# Varying a minibinder against a pentapeptide repeat protein

The target is a pentapeptide repeat-containing protein from Cellulomonadaceae. Its binding site spans strands and neighboring loops, where small residues and tyrosines lie among charged side chains.

Target sequence: MELTDVTGPLGPGGDHDLERFTGLDLTGQDATGTRFTECVLEDCTLEDVRLDDARLVDCTLTRLRAGTLHAPSSTWQDVVVRDCRLGAVPWYGATLTRVEVHGGKLDYVNLRDAELTDVLLEDGVIGELDLAGARATRLVLRRCTVARLDVTRATLRDVDLRGVDLSRVDGLGGLAGATITQDQLLDLAPALAAHLGLTVG

Starting minibinder, 84 residues: MTEKEKRHAIYDGVSEFSKIFTEEFKKENGDKDFDLDDDEIQEAVDKYKDRLIEELGLTDEEKIEDATSQLFRMMKVLINAGFY

Every verdict on binding here, like every structure, comes from computation rather than measurement.

Binder helix 1 lies against target Y92, R112 and D113, while helix 3 crosses target A88, Y108 and E128. The binder's terminal Y84 rests near target G67, G87 and D107. Each variant makes one substitution in the current lead, the best design so far, and is compared with it.

## F83N

Binder F83, in the terminal loop, has a backbone hydrogen bond with target R65. Replacing it with asparagine gives a predicted gain, and this variant becomes the current lead. N83 has no lasting contact with the target, so the contacts do not explain the gain.

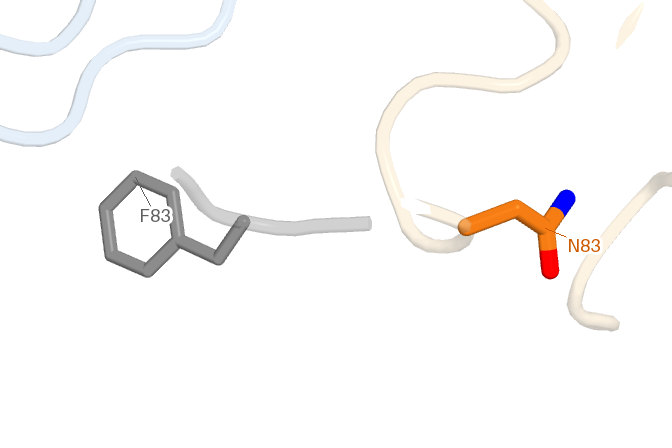
F83N, with the old binder overlaid on the new pose, the old side chain gray and the new one orange; target residues, blue in close-ups, are too distant to appear. Throughout, dashed lines are the polar contacts of just the one model drawn; the discussion ignores those that don't recur across predictions.

## Y11K

Lysine replaces binder Y11, which lies in helix 1 against target Y92 and R112. The predicted effect is strongly negative. K11 still meets both residues and adds a salt bridge to target D113, while binder H8 loses its hydrogen bond there. The new charge pair probably cannot make up for removing a broad ring and placing a positive charge beside target R112.

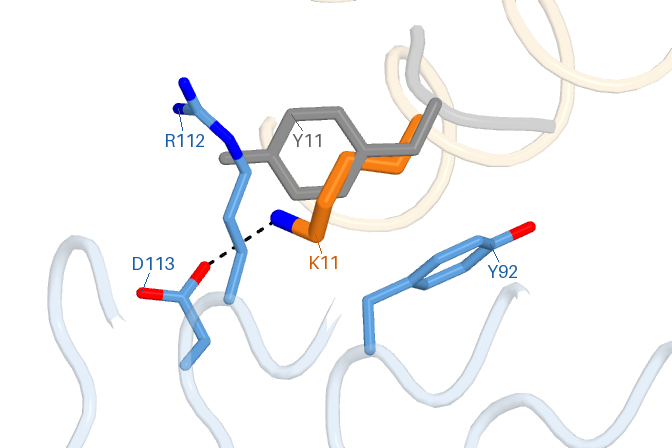
Y11K beside target Y92, R112 and D113.

## K4F

In helix 1, binder K4 only grazes target D113. Phenylalanine here leaves the prediction essentially unchanged and is not kept. F4 sits more fully against target D113, but a nonpolar ring presumably gains little from a carboxylate.

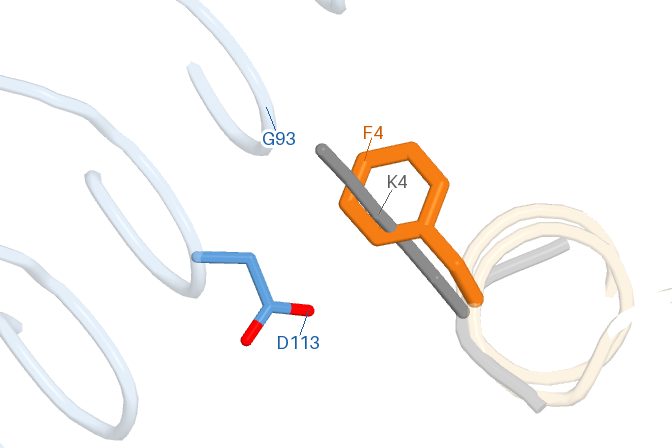
K4F with target G93 and D113.

## K76R

Binder K76, in helix 3, is just within reach of target E128. The calculation is indifferent to arginine here, so lysine stays. R76 forms a salt bridge with target E128, whose benefit may be offset by the cost of drawing both charges away from water.

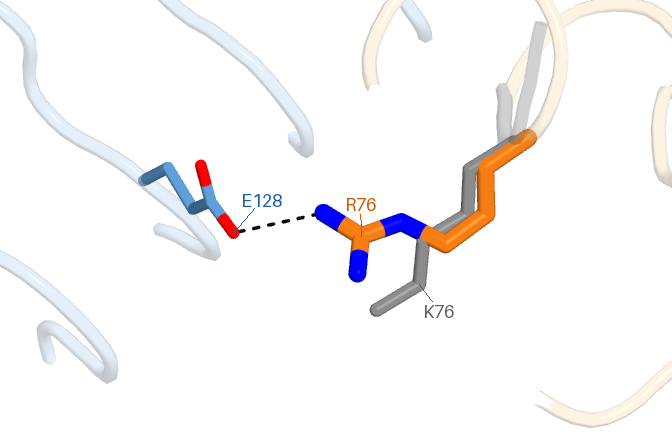
K76R near target E128.

## D12P

Proline takes the place of binder D12, a helix 1 residue that hydrogen bonds to target Y92. The result is a large predicted loss. P12 gives up that bond and hardly meets the tyrosine. Proline also lacks the backbone amide hydrogen that helices rely on, so it may distort this part of the binder.

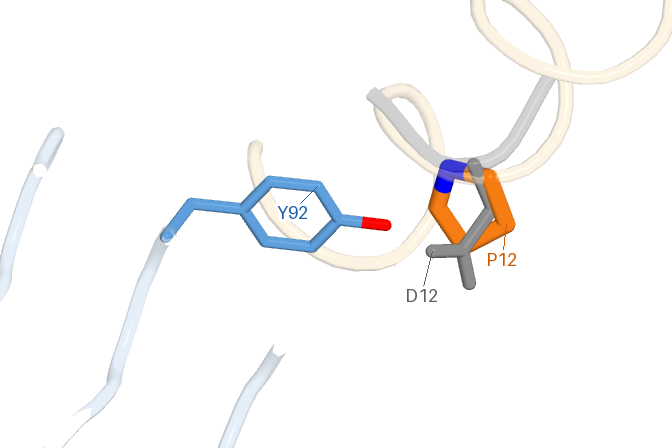
D12P next to target Y92.

## M74A

Binder M74 reaches from helix 3 to target A88 and Y108. Shortening it to alanine is strongly disfavored by the calculation. A74 retains contact only with target Y108, although binder V77 now meets target D107. A lone methyl group probably leaves unfilled space over target A88.

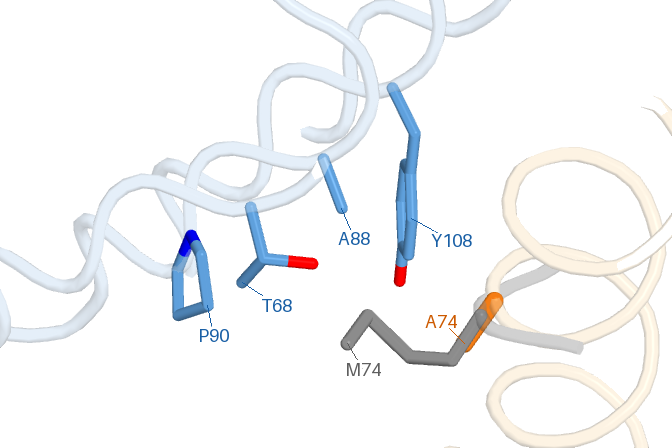
M74A among target T68, A88, P90 and Y108.

## H8L

Binder H8, in helix 1, rests against target Y92 and hydrogen bonds to target D113. With leucine, the predicted effect is positive, and H8L joins F83N in the current lead. L8 stays against target Y92, while binder Y11 now contacts target D113 and hydrogen bonds to it. A nonpolar side chain likely suits the tyrosine ring, especially when a neighbor can take over the polar contact.

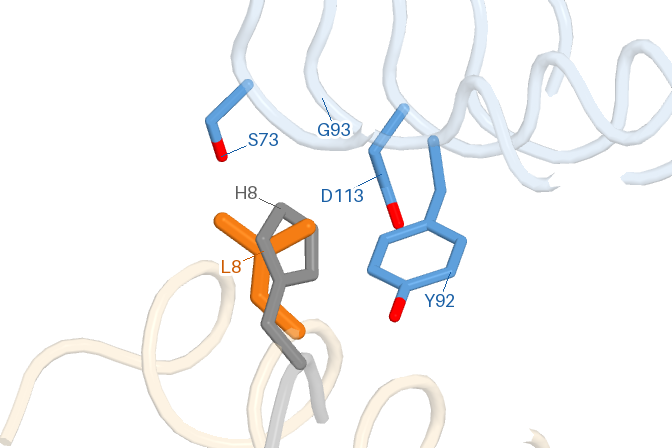
H8L with target S73, Y92, G93 and D113.

## Y11F

Binder Y11 now touches target Y92, R112 and D113, with a hydrogen bond to the last. Phenylalanine, which removes only the hydroxyl, is neutral in the calculation, and tyrosine is retained. F11 touches all three residues without the hydrogen bond. Read alongside Y11K, this suggests that the ring matters more than its hydroxyl.

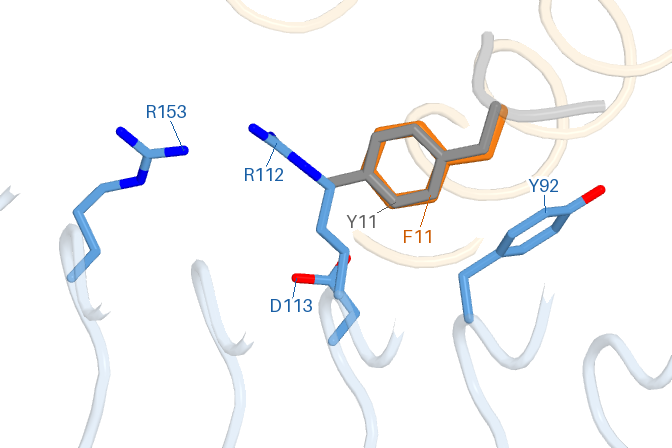
Y11F amid target Y92, R112, D113 and R153.

## A44V

Binder A44 sits in helix 2 and makes no consistent contact with the target. Changing it to valine has no clear predicted effect, so the current lead stands. V44 does not engage the target either, which likely explains the result.

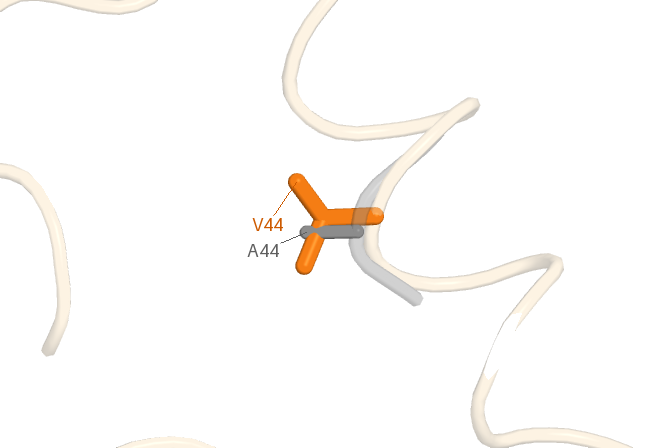
A44V, with no target residue near enough to draw.

## L78G

Glycine replaces binder L78, a helix 3 residue that brushes target T68. The prediction holds about level, and leucine stays. G78 has no persistent target contact, suggesting that the original light touch contributes little.

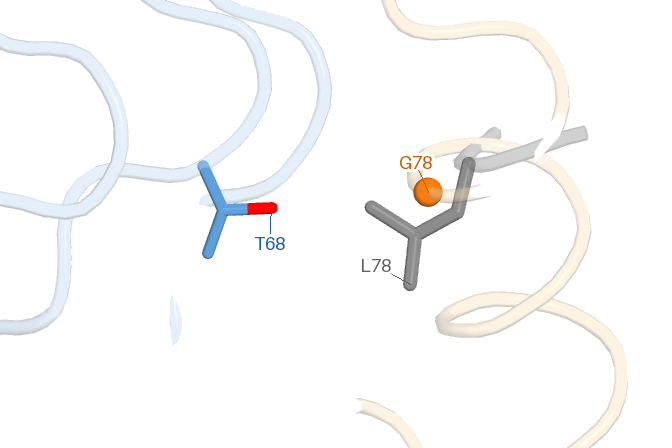
L78G near target T68.

## R73Y

Binder R73, in helix 3, lies against target Y108, E128 and R148, pairing with the glutamate but facing a like charge in the arginine. Tyrosine brings neither a predicted gain nor a loss and is not adopted. Y73 keeps the same neighbors and hydrogen bonds to target R148. That bond and the relief of repulsion may balance the lost salt bridge.

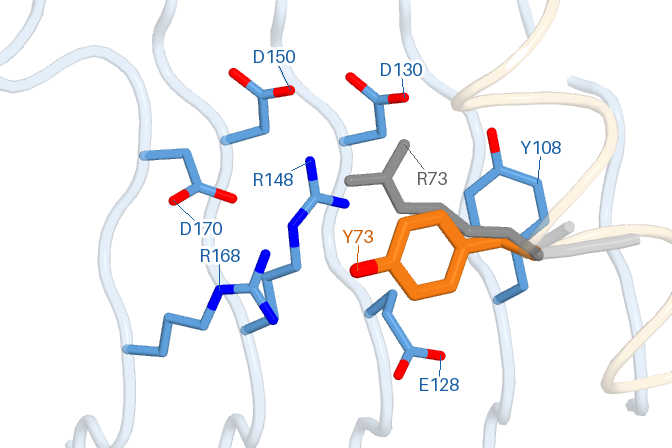
R73Y with nearby target residues, including Y108, E128 and R148.

## D12L

Binder D12 both leans on target Y92 and hydrogen bonds to it in the current lead. The calculation disfavors leucine in its place. L12 only skims target R50 and Y92, and binder Q70 loses its hydrogen bond to target N110. Leucine is comfortable in helices, so the losses with both leucine and proline point to a useful polar contact from aspartate.

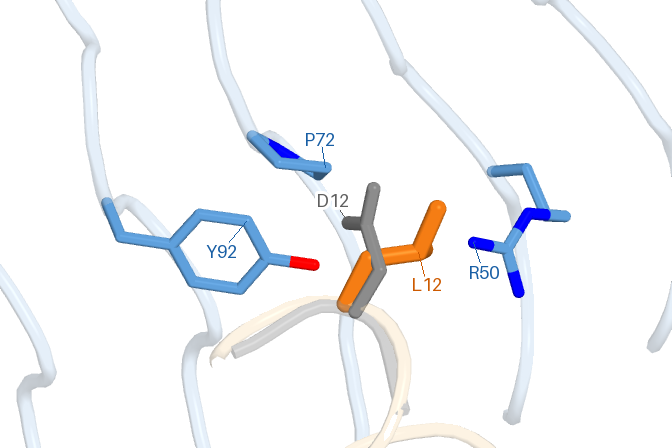
D12L beside target R50, P72 and Y92.

## L78Y

This variant puts tyrosine at binder L78, which is in marginal contact with target T68. A predicted loss follows. Y78 lies more firmly against target T68, so added contact alone is no guide. Since glycine is tolerated, the position may need little from its side chain yet struggle to accommodate a bulky ring.

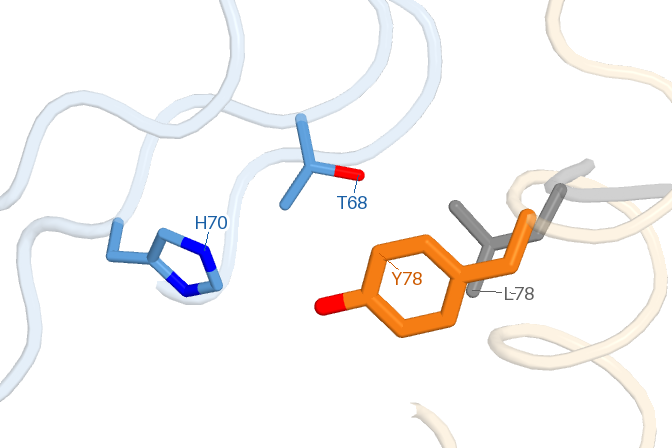
L78Y with target T68 and H70.

## K76R in the H8L background

Binder K76 still only just reaches target E128, and arginine is now tested with H8L present. The predicted effect is again negligible, and the substitution is left out. R76 forms the same salt bridge as before, which appears to add little in either background.

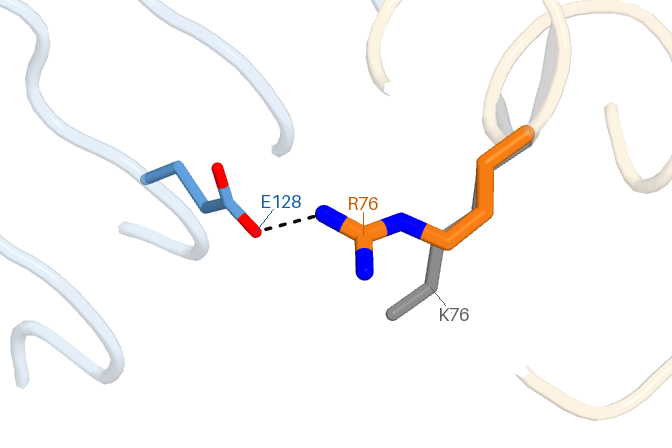
K76R alongside target E128.

## M74I

Isoleucine replaces binder M74, which spans target A88 and Y108. The predicted effect is negative. As with alanine, the position keeps target Y108 but loses target A88, while binder V77 picks up target D107. Isoleucine is hydrophobic but shorter and branched near the backbone, so methionine's flexible reach is probably what both replacements lack.

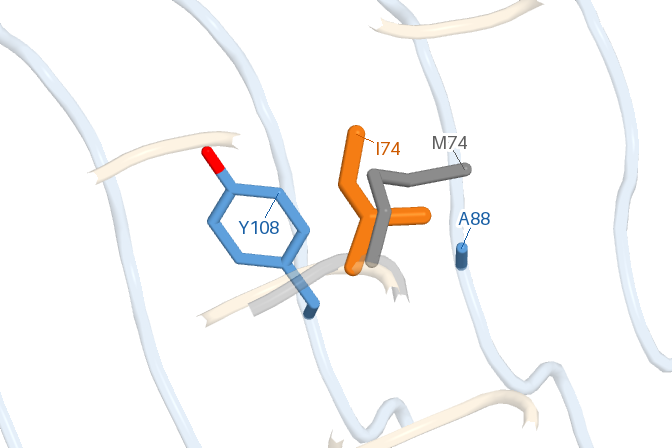
M74I with target A88 and Y108.

## L8N

Binder L8, nestled against target Y92, becomes the similarly sized but polar asparagine. This variant is disfavored by the calculation. N8 makes only glancing contact with target S73, Y92, G93 and D113. Binder Y11 no longer lies against target D113, though binder K76 gains a salt bridge to target E128. Leucine's advantage over both histidine and asparagine supports a preference for nonpolar packing here.

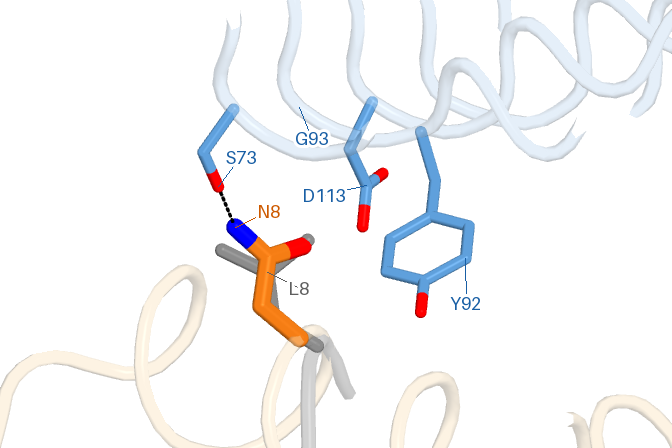
L8N among target S73, Y92, G93 and D113.

## R73E

Glutamate reverses the charge of binder R73, which touches target Y108, pairs with target E128 and lies near target R148. The prediction scarcely moves, and arginine remains. E73 stays against target Y108 and E128, but now forms a salt bridge with target R148 and faces a like charge in E128. This mixed patch seems to offer either charge both attraction and repulsion.

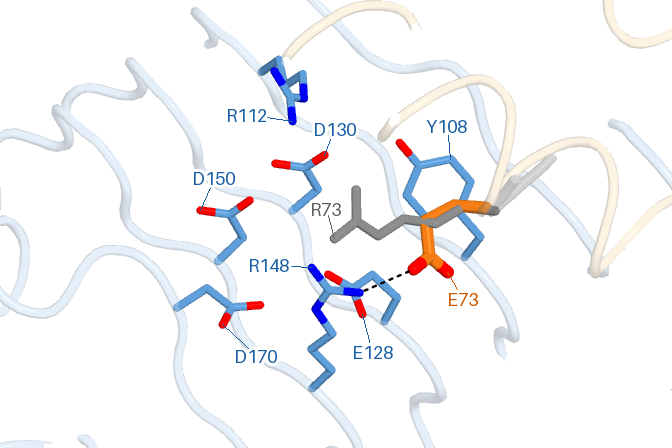
R73E with surrounding target residues, including Y108, E128 and R148.

## Q70V

Binder Q70, in helix 3, hydrogen bonds to target N110 and rests against target R112. Valine is favored by the calculation and enters the current lead. V70 keeps the arginine contact but gives up the hydrogen bond. Elsewhere, binder L8 reaches target G93, binder E62 meets target R153, and binder Y11 leaves target D113 to hydrogen bond with target R112. The compact side chain may let the helices settle more snugly around that arginine.

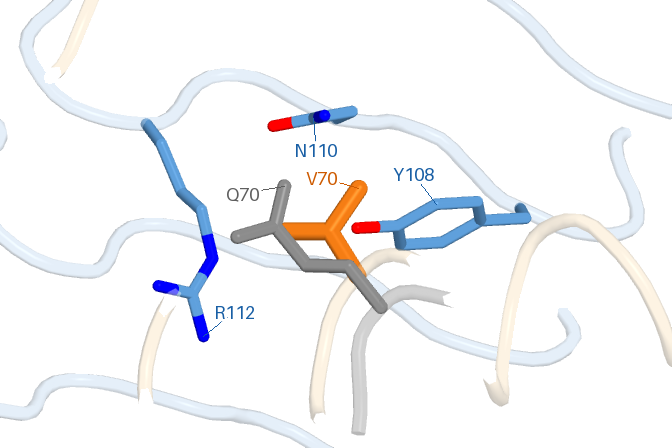
Q70V beside target Y108, N110 and R112.

## F83N, H8L and Q70V together

The best design overall carries F83N, H8L and Q70V. It shows a large predicted gain over the start, and its interface is modelled with confidence.

Final sequence: MTEKEKRLAIYDGVSEFSKIFTEEFKKENGDKDFDLDDDEIQEAVDKYKDRLIEELGLTDEEKIEDATSVLFRMMKVLINAGNY

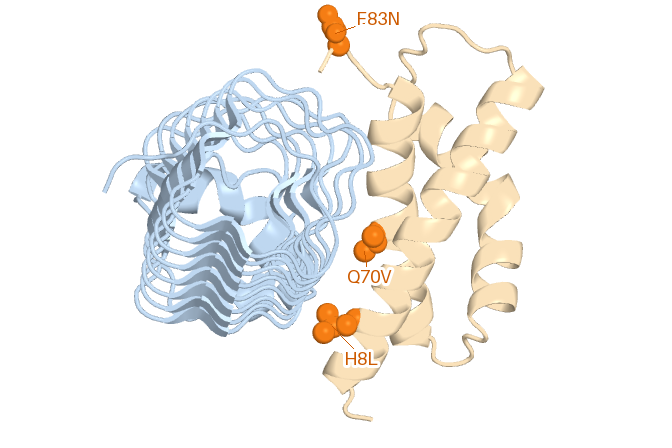
The final complex, with the target pale blue, the binder pale orange and the side chains that differ from the start as orange spheres.

## What this target wants from a binder

The predictions favor close packing around target Y92 and Y108. Near Y92, they prefer nonpolar leucine at binder position 8, an aromatic ring at 11 and a hydrogen-bonding aspartate at 12. On helix 3, they favor a long, flexible methionine at 74 to span target A88 and Y108, and compact valine over glutamine at 70, against target R112. Asparagine is preferred to phenylalanine at binder position 83, for reasons the contacts leave unclear.

The final model also seats binder V77 and Y84 against target G87 and D107. Salt bridges join binder R7 to target D113, binder K19 to target D48, and binder D66 to target R112 and R153. No variant tests these positions, so their importance is uncertain.

Binder positions 4, 44, 73 and 76 tolerate the substitutions tried, and an added salt bridge does not by itself promise a predicted gain. The predictions argue against asparagine at binder position 8, lysine at 11, proline or leucine at 12, shorter side chains at 74 and tyrosine at 78.